The target is phosphopantetheine adenylyltransferase.

Target sequence: MTIALFPGSFDPITNGHVETAKKAAQMFDKVFVVAMTNTSKKYLFTAEERTAFAKDALKNISNIEVLEKPEELTVKLAHELKANVIVRGVRNSADFLYEQEIAGINKRLAPDINTVLLFSSPDNSFVASSMIKELARFDEDVSQFLPIKAAKALRKKLRHE

Starting binder sequence: MTDTFKVKDLNGIEYDLIITEEGDKMTVKLPRSDDDDDPYVDDDDNIIAVILDGDLPTVIIKN

Co-folded model of the target and the binder:
Amino acid sequence: MTIALFPGSFDPITNGHVETAKKAAQMFDKVFVVAMTNTSKKYLFTAEERTAFAKDALKNISNIEVLEKPEELTVKLAHELKANVIVRGVRNSADFLYEQEIAGINKRLAPDINTVLLFSSPDNSFVASSMIKELARFDEDVSQFLPIKAAKALRKKLRHE
Amino acid sequence: MTDTFKVKDLNGIEYDLIITEEGDKMTVKLPRSDDDDDPYVDDDDNIIAVILDGDLPTVIIKN
């Protein structure tokens, strides 16, 4: 039985994140999608909001469980959840290099855990939460990049509607 | 922008993984190195995953 951990801020969850979670769910027996919160960071959405958007977006995938957790070492969270795989999405070469570096550190800390990188499809490869937030600030319709509840919430929050 | 990373397949055969960014799109290619050394580029939809296990990254390819 292989249990995978897909951690992230998900602020908010994007279609790229959904794609990665779906691919992971096809590869592994169970996937924990975990919205992490670092109290020293500012988020656009609360932990509860980010988690709710992810739950709604992934509700039809039976082997996905969505959790919220305070930020901690990813390998410690993996051990708590009995996950032996960390899943990360890659949108570009900078992501690949970054995730390779982090995976090296994580392997030293927990040799029993591997990292699996999943590539975004070409249509989703530029879907970073920060870029989507900026487009929404310029009153662009970003619904094509986000699950519907996240898209509605983002528009409302940035426009005070 | 194009970047190249050394990887291997499950049989230990080494390849160059090529990640190209054109505008807002990423393409990922895995050129074949055969006996004629032609950099034969695979579509990125053939690459399922990359496993990082502390050794040279392992690319998983759809048959």

Every structure and outcome here is a computed prediction; nothing rests on measured binding.

## Variant 1: I19S

The binder mutation I19S is predicted to be worse than the reference, the best design so far, which for now is the starting sequence. From the binder's second strand, I19 rests against target N92, S93 and F96, whereas serine only grazes S93. Binder M26 picks up contacts with target S93 and F96, but binder E21 loses its hydrogen bonds to S93 and its contact with N92. A small polar side chain probably leaves too much of this patch uncovered.

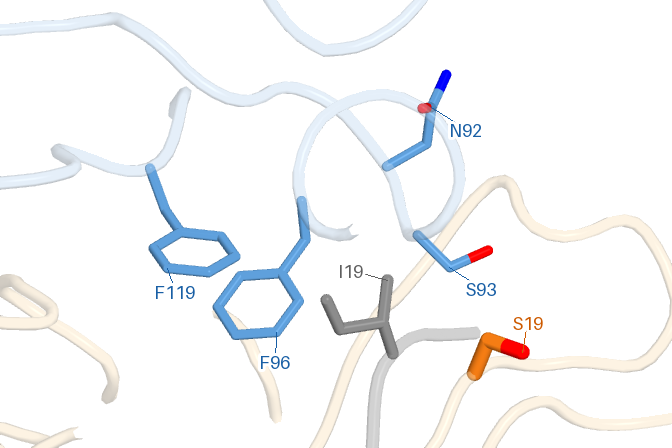
I19S beside target N92, S93, F96 and F119, with the old side chain gray, the new one orange and target residues blue. Throughout, dashed lines are the polar contacts of just the one model drawn; the text goes by what most predictions agree on, which may be fewer bonds.

## Variant 2: F5N

F5N likely makes a much looser binder than the reference. F5, on the first strand, lays its ring against target S93, F96 and L97. Asparagine just brushes target F96 and Q100, and nearby binder D3 lets go of S93. A short amide seems a poor substitute for a broad nonpolar face next to the target's phenylalanine.

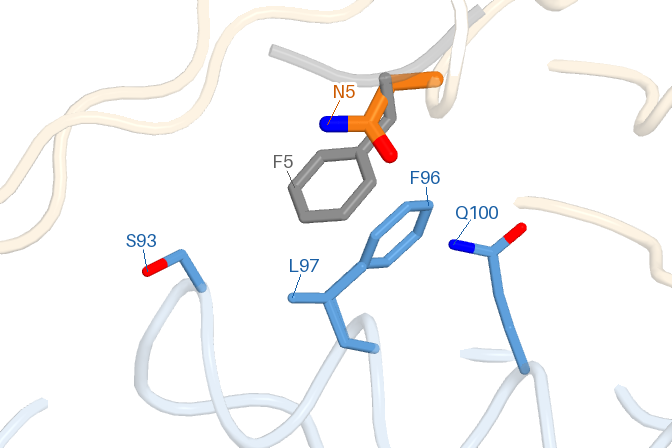
F5N with target S93, F96, L97 and Q100.

## Variant 3: E21I and M26Y

After E21I and M26Y, the predicted affinity is lower. E21, on the second strand, contacts target N92 and hydrogen-bonds to S93; isoleucine cannot make those bonds and meets target F126 instead. M26, on the third strand, reaches target V90, R91, N92, F119, S120 and S125. Tyrosine adds hydrogen bonds to the backbone of V90 and S120 and touches F126, but gives up N92 and the bond to S125. Binder D24 also loses its contacts. The new bonds apparently fall short of the losses, though neither mutation can be blamed alone.

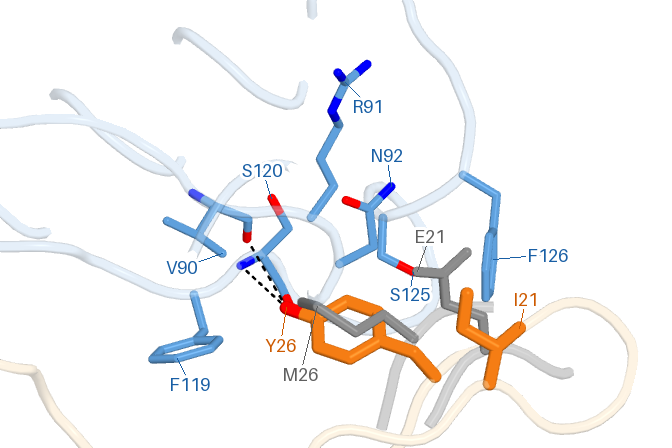
E21I and M26Y among target V90, R91, N92, F119, S120, S125 and F126.

## Variant 4: F5V and K25I

Grafting F5V and K25I onto the reference is expected to loosen its grip. Valine is nonpolar but short, and like asparagine it only skims target F96 and Q100. On the third strand, K25 lies against target P122 and forms a salt bridge with D123, while isoleucine finds no lasting partner. Binder D3 loses target S93, and binder D24 its bond to S125. Both mutations remove contacts, so either could contribute.

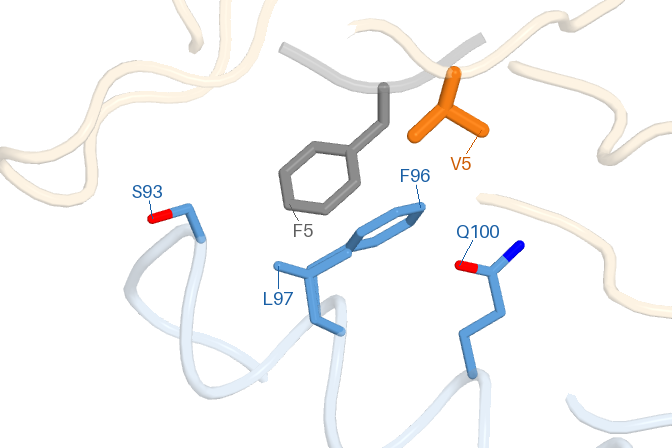
F5V near target S93, F96, L97 and Q100.

## Variant 5: L52I

L52I leaves the modelled complex about as stable as before. In the loop after the fourth strand, L52 nestles against target Q100, A103, T115 and L117, with a backbone hydrogen bond to T115. Isoleucine keeps all of this, suggesting that the site accepts either branching pattern at this size. The reference keeps leucine.

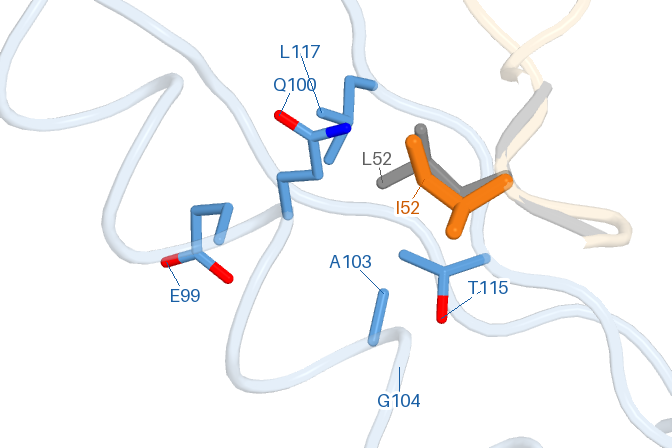
L52I with target E99, Q100, A103, G104, T115 and L117.

## Variant 6: E21Y

Set against the reference, E21Y is predicted to be worse. Tyrosine still touches target N92 but loses glutamate's hydrogen bonds to the side chain and backbone of S93, and binder D24 loses its bond to target S125. With position 21 changed alone, the result suggests that a flexible hydrogen-bond acceptor suits this polar spot better than a bulky ring.

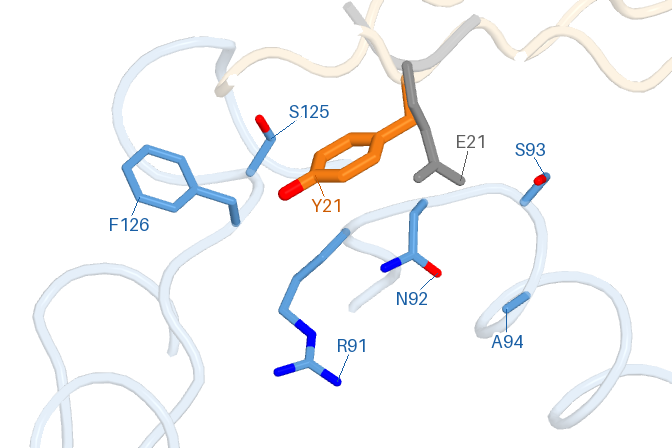
E21Y beside target R91, N92, S93, A94, S125 and F126.

## Variant 7: F5L

F5L likely makes a far looser binder than the reference. The model cannot place this variant reliably, so there are no new contacts to compare with those of F5 on target S93, F96 and L97. Taken with asparagine and valine, leucine suggests that nonpolar character is insufficient here, and that the ring's size or flat shape matters.

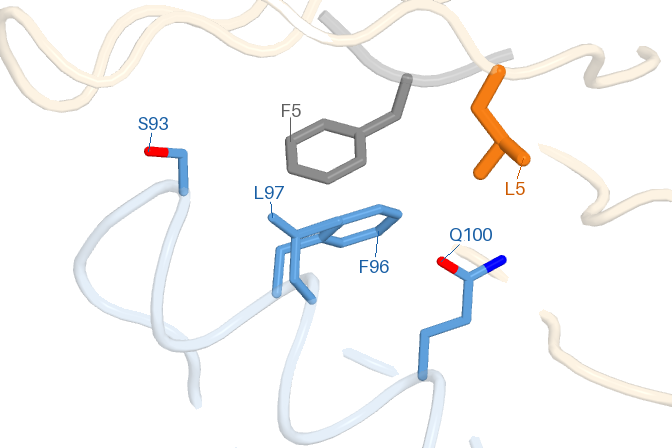
F5L with target S93, F96, L97 and Q100.

## Variant 8: D24G

After D24G, the predicted affinity is higher. In the loop between the second and third strands, D24 touches target F126 and bonds through its backbone to S125. Glycine instead makes a backbone-to-backbone hydrogen bond with F126, while binder F5 slips off target L97. Glycine can adopt backbone angles that other residues find costly, which may let the loop meet the target more comfortably. This variant becomes the reference.

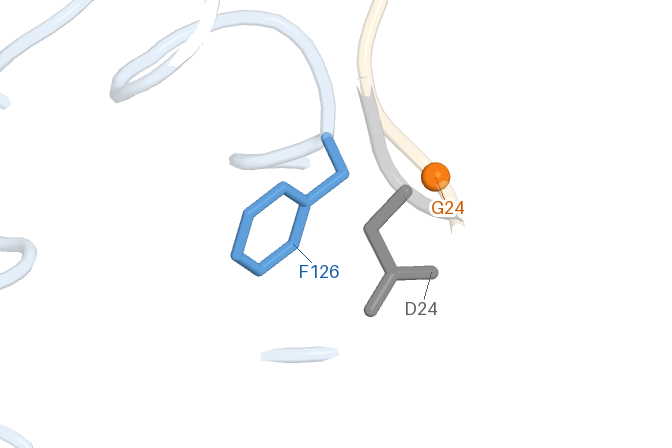
D24G next to target F126.

## Variant 9: D3N

Grafting D3N onto the new reference leaves its predicted grip essentially unchanged. At this first-strand position, aspartate and asparagine both touch and hydrogen-bond to target S93, so the negative charge appears dispensable. Binder F5 regains target L97, and binder I19 loses N92. The reference keeps D3.

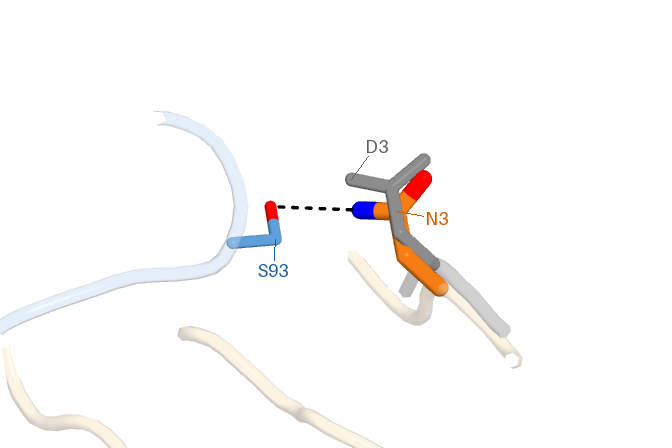
D3N next to target S93.

## Variant 10: D53F and G54N

Together, D53F and G54N are predicted to destabilize the complex severely. Both loop residues lie at the margin of the interface, D53 grazing target K107 and N114, and G54 grazing K107. The variant has no dependable bound position, and such faint contacts do not explain so large a loss. Removing an acid near a lysine, or a glycine from the loop beside binder L52, could each play a part.

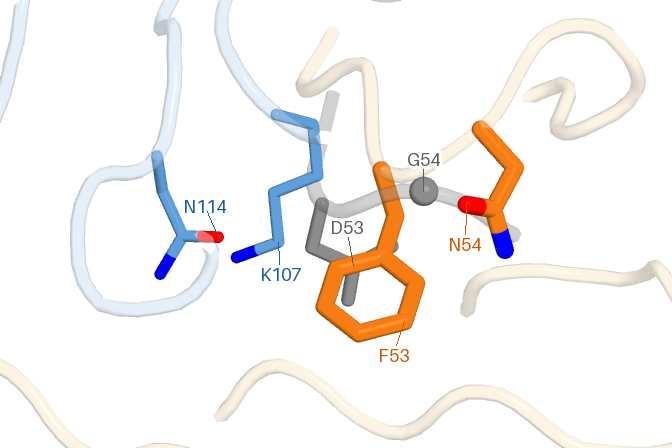
D53F and G54N near target K107 and N114.

## Variant 11: L17N and V50I

Compared with the reference, L17N with V50I is predicted to be far worse. L17, on the second strand, leans on target F96, a contact asparagine cannot sustain. On the fourth strand, isoleucine preserves V50's packing with target F96 and F119 and its backbone bond to L117. The binder shifts, so that its D3 and F5 leave target S93 while its E21, G24 and M26 gain contacts there. Lost nonpolar cover on F96 is a plausible cause, but neither mutation is tested alone.

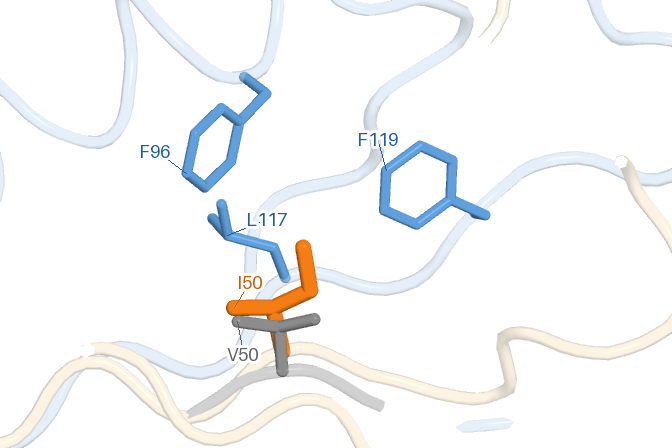
V50I with target F96, L117 and F119.

## Variant 12: M26I and L52V

M26I with L52V likely makes a looser binder than the reference. Of methionine's broad set of target partners, isoleucine retains only N92 and S125, and the hydrogen bond to S125 goes. Valine at 52 keeps its backbone bond to target T115 but no longer packs against it. Binder I51 gains target N114, while binder A49 loses target M27. Both replacements have less reach and may underfill their sites, although their effects cannot be separated.

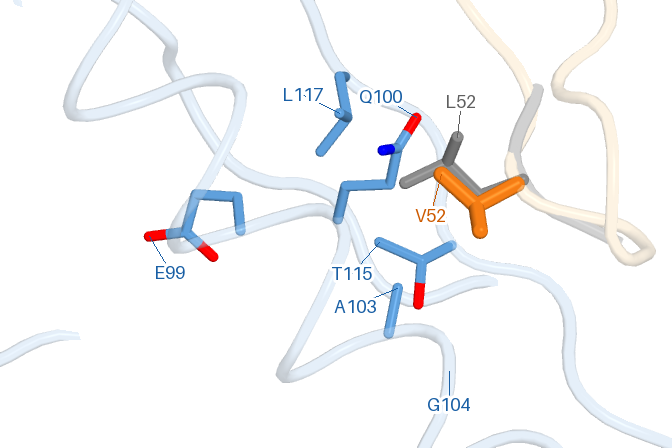
L52V with target E99, Q100, A103, G104, T115 and L117.

## Variant 13: V50Y

After V50Y, the predicted affinity is about the same. Tyrosine trades valine's contacts with target F96, F119 and L117 for one with V116. Binder A49 takes over the backbone bond to L117, binder I48 meets target L118, and binder L17 reaches F119. Meanwhile, binder I19, A49 and L52 lose target N92, M27 and Q100, respectively. The fourth strand seems to find another, comparable way of pairing with the target's strand. The reference keeps valine.

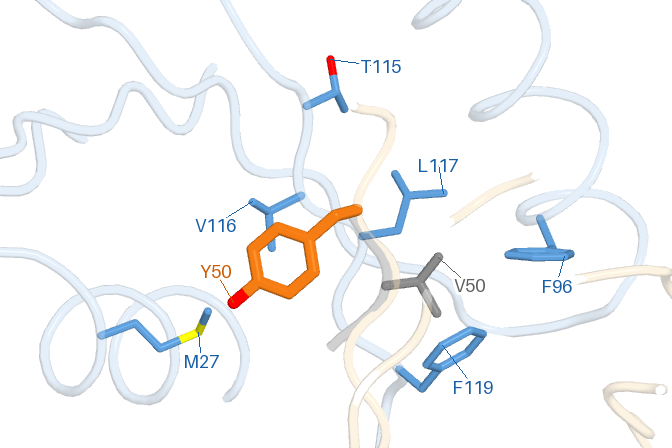
V50Y among target M27, F96, T115, V116, L117 and F119.

## Variant 14: K6P

Grafting K6P onto the reference makes no real difference to its expected grip. Neither lysine nor proline at this first-strand position holds a contact with the target. Proline often disrupts strands, but here it appears tolerated even beside F5. The mutation is not carried forward.

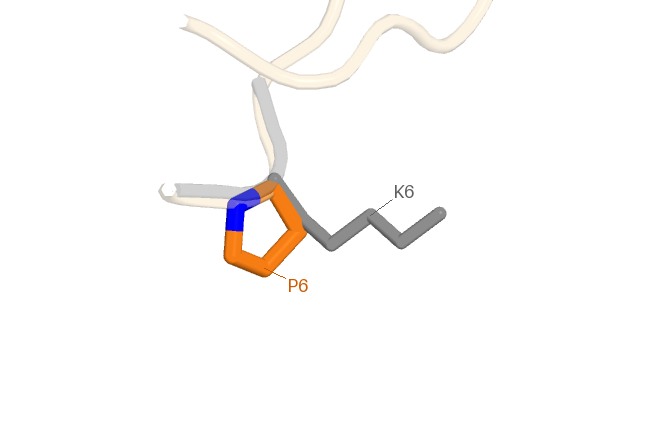
K6P, with no target residue close enough to draw.

## Variant 15: R32P and D42Y

R32P and D42Y together are predicted to stabilize the complex. Both sit in loop positions and have no sustained target contact before or after. The only gain is between binder I51 and target V116, so direct contacts offer little explanation. Proline might stiffen the loop, or tyrosine might improve the binder's internal packing, but neither can be credited alone. Both mutations join D24G in the new reference.

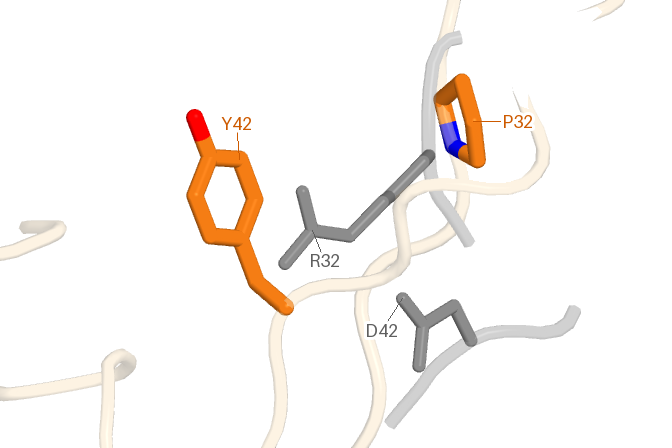
R32P and D42Y, with no target residue close enough to draw.

## Variant 16: I48Q and I60L

Set against the reference, I48Q with I60L is predicted to be roughly equivalent. On the fourth strand, glutamine touches target M27 as isoleucine does. On the fifth, I60 has no regular partner and leucine only brushes M27. Binder I51 loses target V116 at no evident cost, which cautions against making much of that contact. Neither mutation is kept.

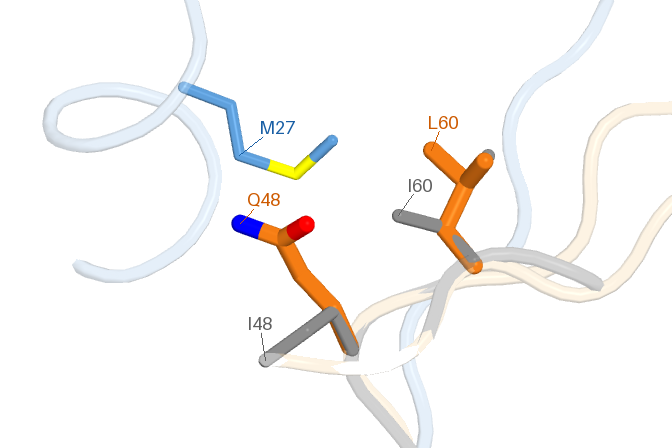
I48Q and I60L near target M27.

## Variant 17: I48Q

I48Q alone likely makes the binder neither tighter nor looser than the reference. The contact with target M27 again survives, perhaps because glutamine's methylene groups supply enough nonpolar surface. This also suggests that I60L has little effect in the previous variant. The reference keeps I48.

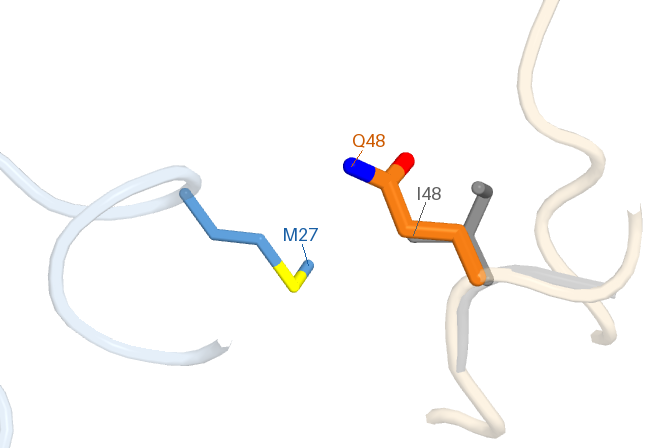
I48Q beside target M27.

## Variant 18: D3L and V28R

After D3L and V28R, the predicted affinity is far lower, and the model settles on no trustworthy arrangement. In the reference, D3 hydrogen-bonds to target S93, and V28, on the third strand, sits against target F119. Leucine's side chain cannot hydrogen-bond, and arginine brings a long, charged group to a nonpolar contact. Either mismatch could be responsible, and the reference stands.

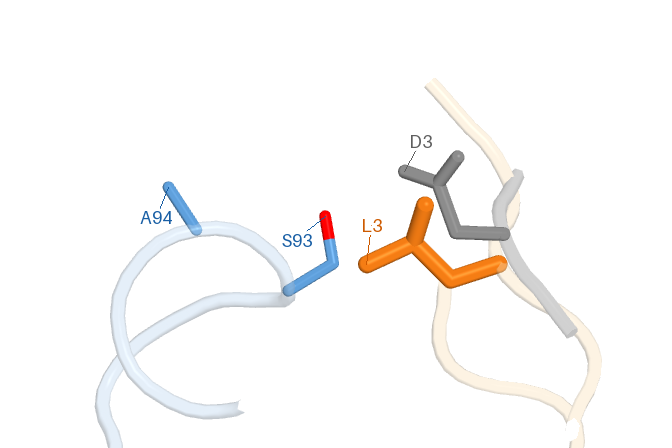
D3L near target S93 and A94, with the variant laid onto the reference's pose.

## What the target wants

The best design carries D24G, R32P and D42Y. It is predicted to bind far better than the start, with a confidently modelled interface.

Final binder sequence: MTDTFKVKDLNGIEYDLIITEEGGKMTVKLPPSDDDDDPYVYDDDNIIAVILDGDLPTVIIKN

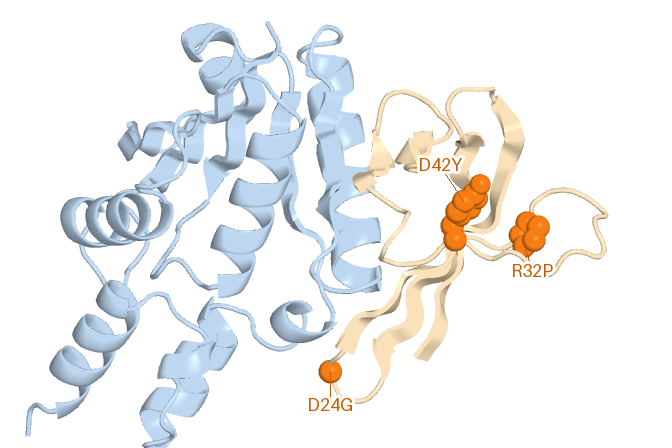
The whole final complex, with the target pale blue, the binder pale orange and side chains that differ from the start as orange spheres.

The predictions favor a nonpolar binder face over two target phenylalanines. Binder F5, L17, I19 and V50 cover F96 on the target's helix, while binder M26, V28, I47 and V50 cover F119 on its strand. The clearest preferences are for the aromatic ring at 5 and a sizeable hydrophobic residue at 19. Paired mutations point less firmly to leucine at 17, long, flexible methionine at 26 and a small nonpolar residue at 28.

Backbone hydrogen bonds join binder V50 and L52 to target L117 and T115. Leucine or isoleucine serves at 52, and positions 48 and 50 tolerate some variety. At the polar edge, the models favor aspartate or asparagine at 3 for target S93, glutamate at 21 and glycine at 24. In the final model, however, E21 keeps only its contact with target N92, and binder K25 only its contact with P122, so their earlier polar bonds may not be essential. The loop pair P32 and Y42 is favored for reasons the contacts leave open.

The predictions argue against shrinking the side chains around target F96, putting polar or charged groups into the nonpolar face, placing tyrosine at 21, and replacing binder D53 and G54 together with phenylalanine and asparagine.